Q: The target is a hemerythrin-like domain-containing protein from Phnomibacter.

Target sequence: MMASHLVEVNELTPPQLCHYIEQKHYAPIKQSLETLAEYSNLLQHSDVEPEKLSVGHMLFGRLKDEMEQVIRNDSMILFPLIMQADAKGRIREAHIPAQMIRDKNKKILSLLEKLRLIANNFILKPEWDADTRMFFEELFTLDQMVTQAIYLKENVLLPRIQKASEQAGY

Starting binder: MLERLLREFLELEAAYRRTGEERFYFRAMRVFRAYGRLSNGDPHVLGPLEDFFEQAGRFRRLFRARRRR

Predicted starting complex, target first:
């Protein structure tokens, strides 16, 4: 039986939210990116049109690169910075490049939007073979996990840091 | 509506485990995608959505493993 419980993300401290994003989103995203890379090699004999397949492969490669860069930067720089500032009671003094983060997220969301079009908005065609359908099923999961991670960063994490910073100065 | 989709997914997973017929797998994944689309961006369902992603991921891995045999 699948156990379900609500998570009140607004009750998490910034360090707890960083940890939550890493464990519940970034770890599965990394696994999904590797799985999709394996499936991508299998699609070369797919029923998807060759030009559409070629564009899809290129777009996924860009998405993987962008996501891996974001995950590395967050895990190695951004989240440790937030955790250190919070531990010292100096979260208001952390200079977080919020607009650069939002701009990077827009690029990632744009890549996902283009991949959705190639996947027929995840309405999988019955004539596609099983491997093609399995690829787009995994891509759907990645799409959802990345979208939720971006939501948490932009709408829960960043506002708490920006509000604390704004309250310190005016 | 989300509760109905979850129940339907579990029934289809059980049917696949009982019969081995891949039609139940693909139907279950269609239900999973409908669930994801309805819950996208809603912070009030994050825990259940993440749990469902784990359940669906395990099922996809099971299906992948059995298909190679």

A: All structures and binding changes here are computed predictions, not measurements.

Q: The first trial is Phe52Asp, in the binder's third helix, where the phenylalanine rests against target Met2. Would this variant be preferred over the starting binder?

A: No, the starting binder is predicted to bind far better and remains the parent sequence. The variant has no reliable placement on the target. A small, charged aspartate is probably a poor substitute for an aromatic ring beside methionine.

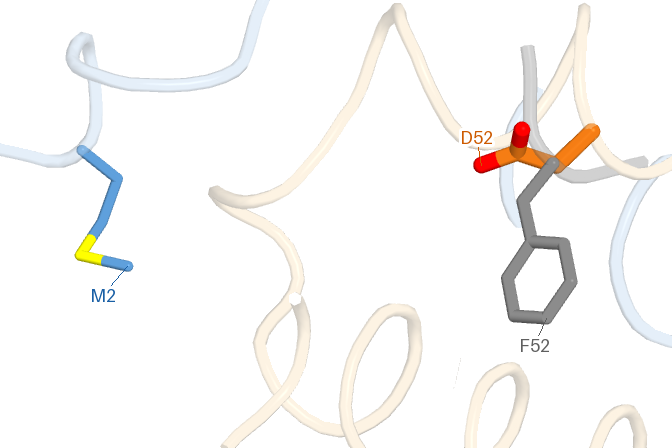
Phe52Asp beside target Met2, with the old side chain in gray, the new one in orange and the target's residues in blue. The close-ups each come from a single predicted structure, whose polar contacts are dashed; the text follows the consensus of the predictions, so the two can differ.

Q: Binder Pro48, at the start of the third helix, sits against target Leu6. Is Pro48Leu a poorer binder than the parent sequence?

A: Yes, a far poorer one in the prediction, with no dependable bound structure. Leucine is also nonpolar, so its branched shape may be the difficulty.

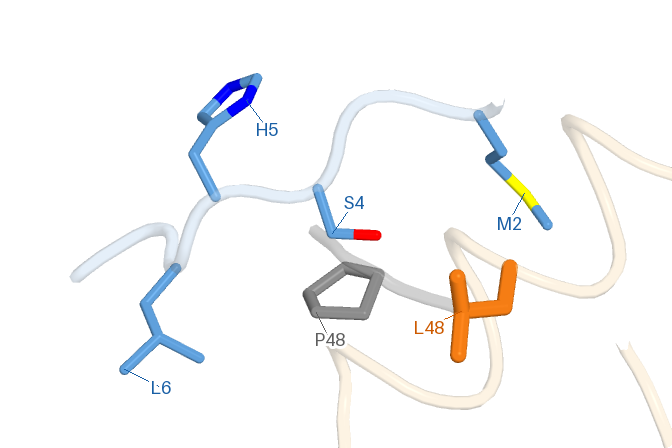
Pro48Leu laid onto the parent's pose, with target Met2, Ser4, His5 and Leu6.

Q: Arg60, in the binder's third helix, forms a salt bridge with target Glu138 and a hydrogen bond with Thr141. Suppose I claim Arg60Thr binds better. Agree or disagree?

A: Disagree; predicted binding is far worse, and the binder's position becomes uncertain. Threonine lacks the charge and probably the reach to serve those partners.

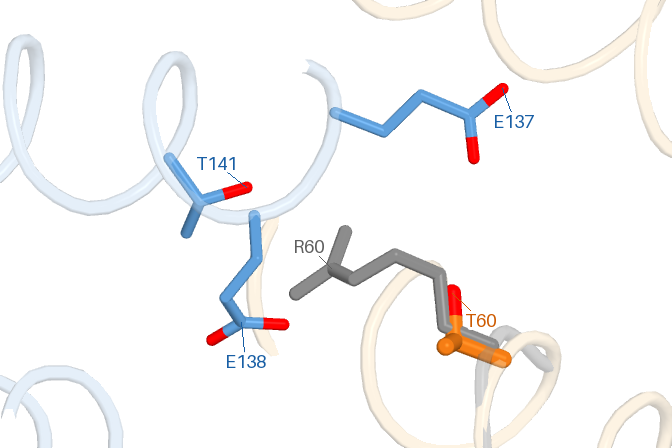
Arg60Thr laid onto the parent's pose, with target Glu137, Glu138 and Thr141.

Q: Tyr25, in the binder's second helix, only grazes target Glu137. Does binding go down after Tyr25His?

A: Yes, predicted binding falls steeply, and no clear pose emerges. So slight a contact does not explain so large a loss.

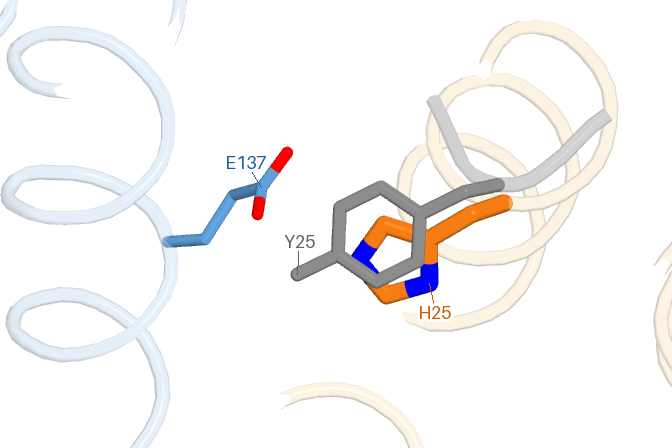
Tyr25His laid onto the parent's pose, near target Glu137.

Q: Is binding lost with Pro48Gln, which replaces the binder's proline next to target Leu6?

A: No, it is predicted to be preserved, though with no gain the parent sequence stays. Gln48 just brushes target His5, and binder Glu50 picks up contact with target Lys24. Proline is apparently not essential, and flexible, neutral glutamine may be accommodated where leucine is not.

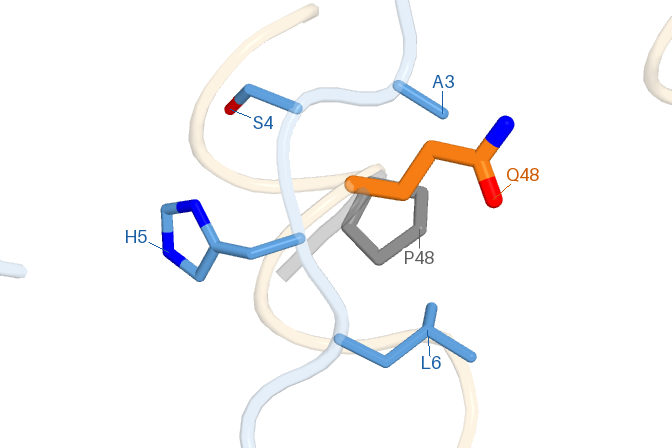
Pro48Gln with target Ala3, Ser4, His5 and Leu6.

Q: Arg64, in the binder's third helix, pairs with target Glu38 and lies against Tyr39 and Met134. Up, down or flat: binding after Arg64Met?

A: Down, by prediction, and the variant cannot be placed with confidence. Methionine resembles arginine's nonpolar stem but cannot form a salt bridge, which suggests the charge matters.

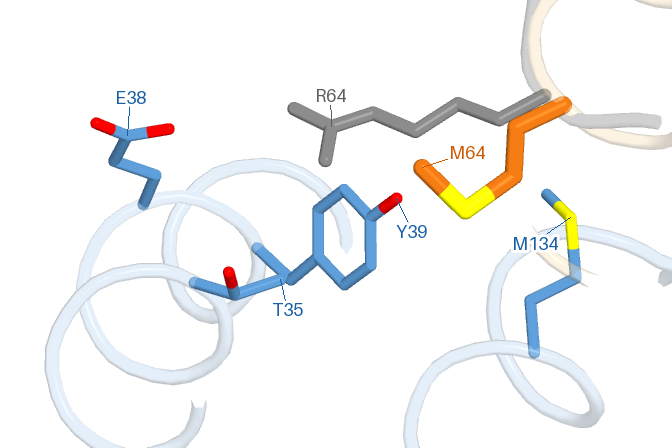
Arg64Met with target Thr35, Glu38, Tyr39 and Met134.

Q: Gly36, in the binder's second helix, hardly reaches target Phe140 and Gln144. Would Gly36Ala be preferred over the parent sequence?

A: Yes, it is predicted to bind better, and it becomes the parent sequence. Ala36 nestles against both residues, while binder Asp51 gains a hydrogen bond to target Ser4. The methyl group probably fills a small gap, and alanine may also steady the helix.

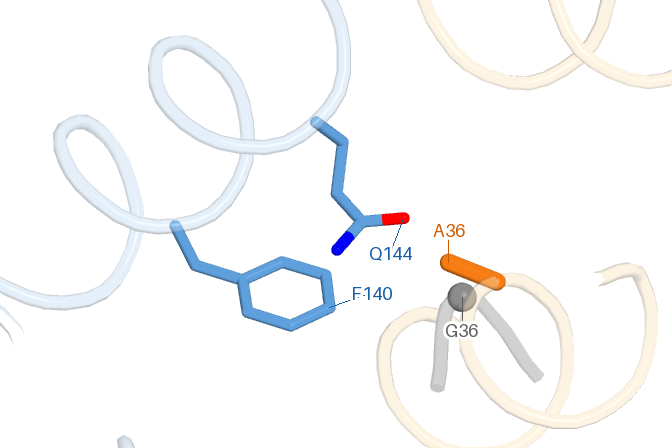
Gly36Ala with target Phe140 and Gln144.

Q: In this parent sequence, binder Arg60 lies along target Glu137 and Thr141 and retains its bonds to Glu138 and Thr141. Is Arg60Gln a poorer binder?

A: Yes, it is modelled as poorer. Gln60 touches target Glu138 but makes neither bond, and binder Asp51 loses its hydrogen bond to target Ser4. Binder Arg64 now forms a salt bridge with Glu138, apparently without making up the difference.

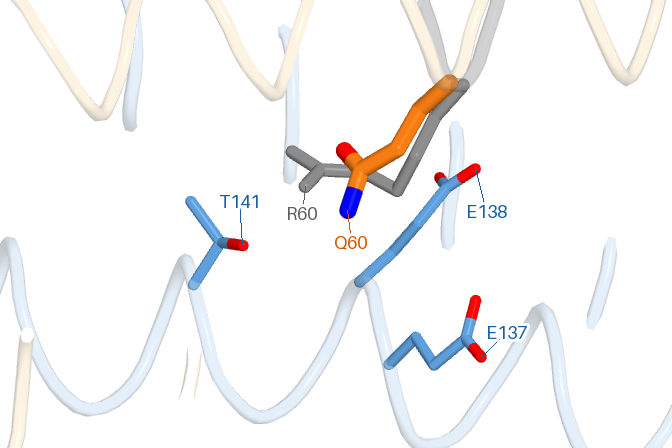
Arg60Gln with target Glu137, Glu138 and Thr141.

Q: Arg68, near the end of the binder's third helix, has a salt bridge to target Glu38. The claim is that Arg68Ala binds better. Agree or disagree?

A: Disagree; predicted binding is about equal, so the mutation is not kept. Ala68 makes no consistent contact with the target. This bridge seems dispensable, perhaps because binder Arg64 can also pair with Glu38.

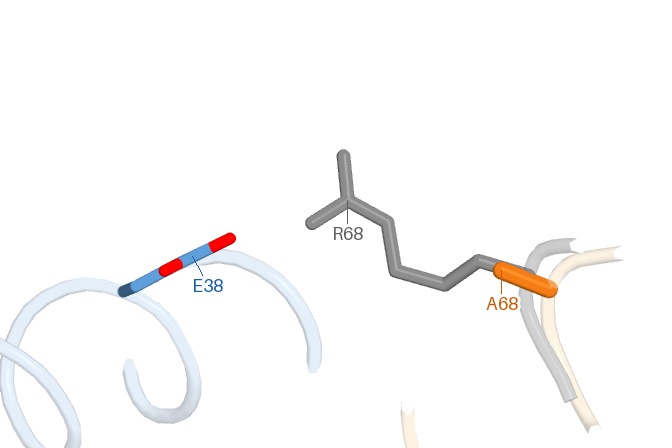
Arg68Ala with target Glu38.

Q: Pro43, in the loop between the binder's second and third helices, leans on target Tyr151. Does binding drop after Pro43Thr?

A: No, it stays level in the prediction, and the parent sequence is unchanged. Thr43 keeps the contact and adds a hydrogen bond to Tyr151, while the bond from binder Asp51 to target Ser4 disappears. The gain and loss may cancel.

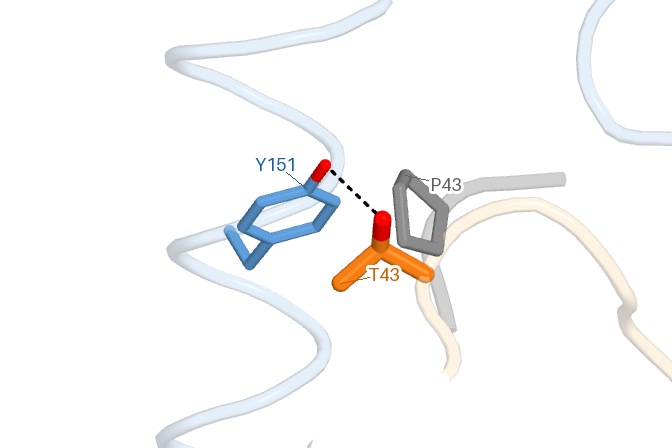
Pro43Thr with target Tyr151.

Q: Binder Tyr25 now rests against target Glu137 and hydrogen-bonds to it. Is binding lost with Tyr25Phe?

A: No, it is expected to hold about steady, and tyrosine stays. Phe25 only skims target Met134, and binder Gln55 loses contact with target Met2. The hydroxyl appears optional. Since histidine fares badly in the starting binder, a larger, more hydrophobic ring may be what counts.

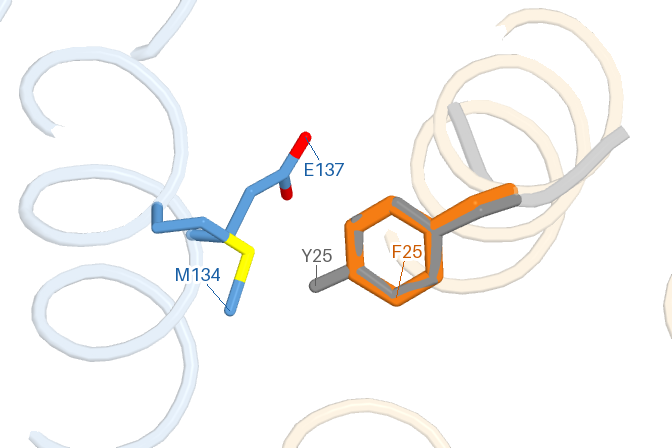
Tyr25Phe with target Met134 and Glu137.

Q: Arg60Glu reverses the charge of the binder residue that bonds to target Glu138 and Thr141. Is binding up, down or flat?

A: Far down in the prediction, with no trustworthy pose. The likely cause is a negative charge facing target Glu137 and Glu138, turning attraction into repulsion.

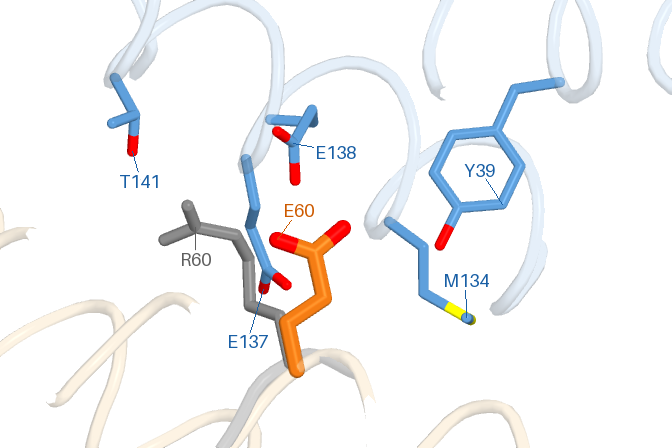
Arg60Glu laid onto the parent's pose, with target Tyr39, Met134, Glu137, Glu138 and Thr141.

Q: Would Arg60Val, at that same position facing target Glu137, Glu138 and Thr141, be preferred over the parent sequence?

A: No, the parent sequence is predicted to bind far better, and the variant's placement is unresolved. Like threonine, valine is short, uncharged and branched near the backbone, so it probably misses these partners and suits the helix less well.

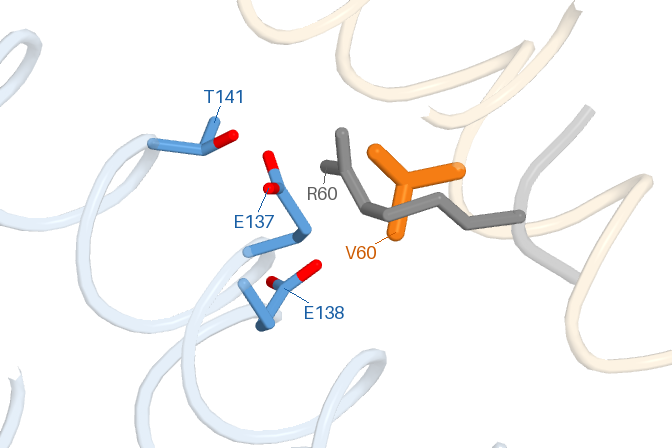
Arg60Val with target Glu137, Glu138 and Thr141.

Q: Gly47, in the binder's loop, hydrogen-bonds through its backbone to target Tyr20. Is Gly47Lys a poorer binder?

A: Yes, its computed binding is poorer. Lys47 brings a positive charge close to target Lys24. Binder Leu46, Pro48 and Asp51 lose their links to target Val9, Leu6 and Ser4, respectively, although new contacts form with target Gln148 and Glu138. Repulsion and the loss of glycine's backbone freedom may both disturb the loop.

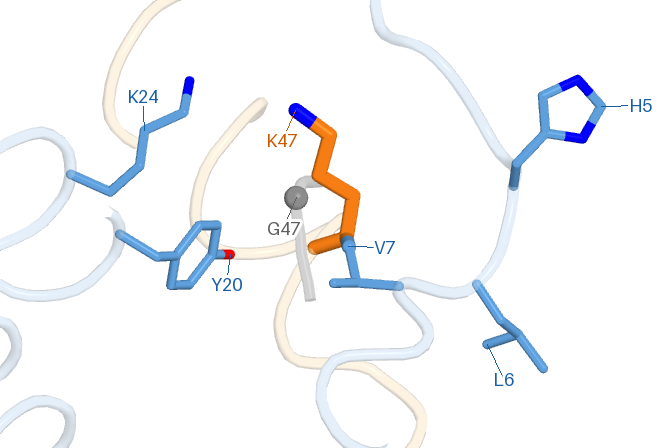
Gly47Lys with target His5, Leu6, Val7, Tyr20 and Lys24.

Q: In the same loop, binder Leu46 sits among target Val9, Tyr20 and Leu152, and its backbone hydrogen-bonds to that of Val7. Say I claim Leu46Asp binds better. Do you agree?

A: I disagree; it is predicted to bind worse. Asp46 still touches target Val9 and Tyr20 and hydrogen-bonds to Tyr20, His25 and Gln148, but gives up Val7 and Leu152. Binder Glu50 also loses its hold on target Tyr20. The new hydrogen bonds probably do not repay the cost of placing a charge in a partly hydrophobic site.

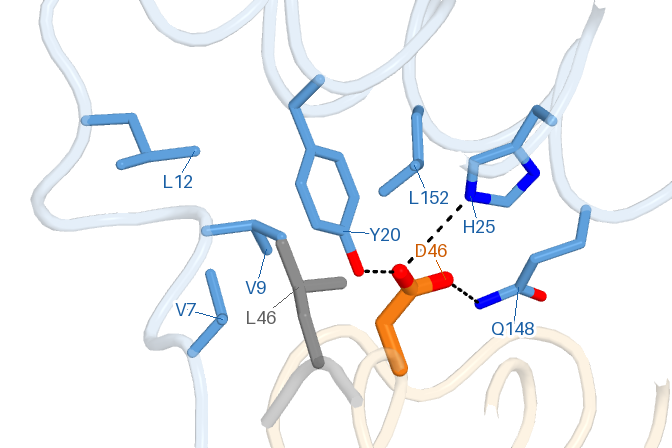
Leu46Asp with target Val7, Val9, Tyr20, His25, Gln148 and Leu152.

Q: Phe32, in the binder's second helix, meets target Phe140. Does binding go down after Phe32Ser?

A: Yes, modelled binding goes down. Ser32 has no lasting contact with the target, and binder Asp51 loses its bond to target Ser4. Serine is probably too small and polar to replace the contact between two aromatic rings.

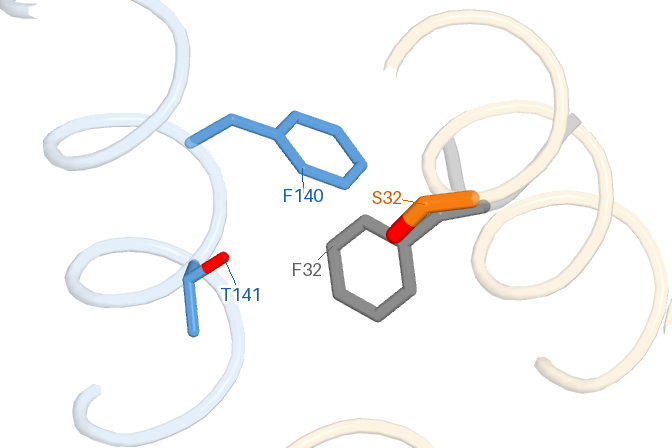
Phe32Ser with target Phe140 and Thr141.

Q: Is binding lost with Leu46Phe, which replaces the binder's loop leucine against target Val9, Tyr20 and Leu152?

A: No, binding is predicted to improve, and this mutation joins Gly36Ala in the parent sequence. Phe46 keeps those contacts and the backbone bond to target Val7, and also reaches Gln148 and Tyr151. Binder Phe32 and Leu49 gain contact with target Thr141 and Gln148, respectively, while binder Pro43 leaves Tyr151. The ring likely fills the site more fully than leucine, without the charge that aspartate brings.

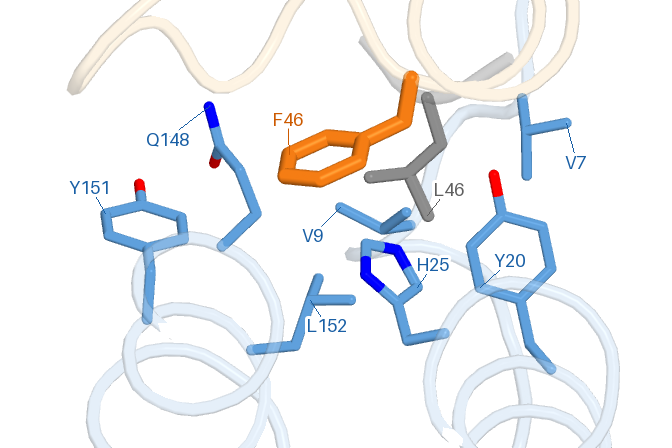
Leu46Phe with target Val7, Val9, Tyr20, Gln148, Tyr151 and Leu152.

Q: Binder Pro48 now lies against target Ser4, His5 and Leu6. Up, down or flat after Pro48Glu?

A: Predicted binding is sharply down. Glu48 makes only glancing contact with target Ser4 and His5. Binder Asp51 loses target Ser4, and binder Phe32 loses target Thr141. Similarly sized glutamine is tolerated in the starting binder, so the cause may be added negative charge near binder Glu50 and Asp51, though the parent sequences differ.

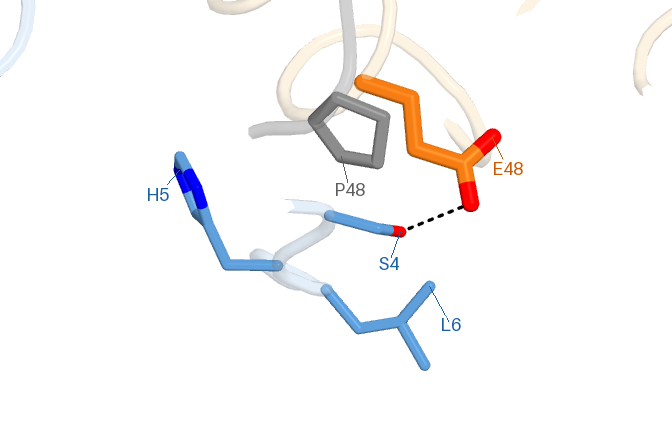
Pro48Glu with target Ser4, His5 and Leu6.

Q: Met29, in the binder's second helix, rests on target Glu137. Would Met29Phe be preferred over the parent sequence?

A: No, neither is predicted to bind better, so methionine stays. Phe29 still touches Glu137, while binder Tyr25 and Phe26 lose their contacts with it. The ring may simply take up surface its neighbours otherwise cover.

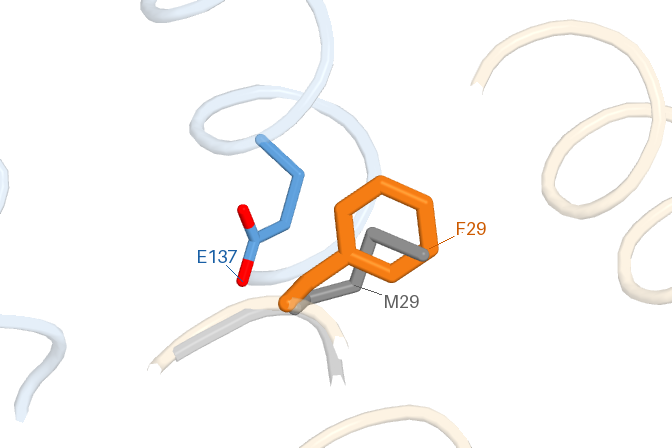
Met29Phe with target Glu137.

Q: Which design is best overall?

A: The one carrying Gly36Ala and Leu46Phe. It is predicted to bind far better than the starting binder, with a confidently modelled interface.

Final binder: MLERLLREFLELEAAYRRTGEERFYFRAMRVFRAYARLSNGDPHVFGPLEDFFEQAGRFRRLFRARRRR

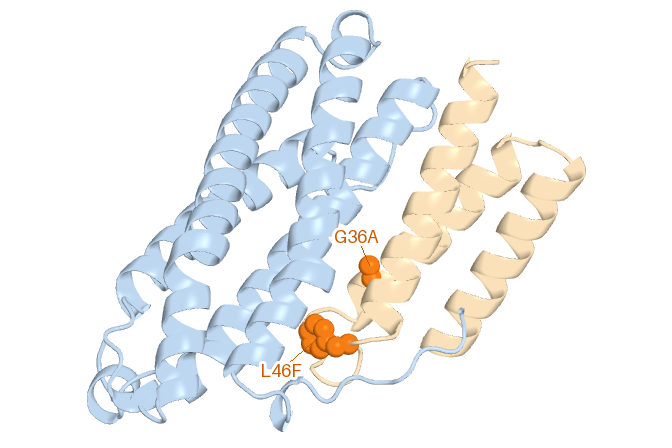
The final complex, with the target in pale blue, the binder in pale orange and the Gly36Ala and Leu46Phe side chains as orange spheres.

Q: What does this target want from a binder?

A: In the binder's loop, the predictions favor a large hydrophobic residue at 46, with phenylalanine the best tried against target Val9, Tyr20, Gln148, Tyr151 and Leu152. Beside it they favor Gly47 and Pro48, with glutamine tolerated at 48 in the starting binder.

On the second helix, they favor aromatic Phe32 and small Ala36 against target Phe140, and tyrosine or phenylalanine at 25. On the third, they favor keeping Phe52 and having long, positive side chains at 60 and 64, facing target Glu138 and Glu38. Binder Arg33 also pairs with target Glu137, and binder Glu50 hydrogen-bonds to target Tyr20 and His25, but no trial tests their importance. Binder positions 29, 43 and 68 each accept the one substitution tried.

The predictions disfavor acidic residues at binder positions 46, 48, 52 and 60, lysine at 47, leucine at 48, histidine at 25, serine at 32, and giving up the arginine at either 60 or 64.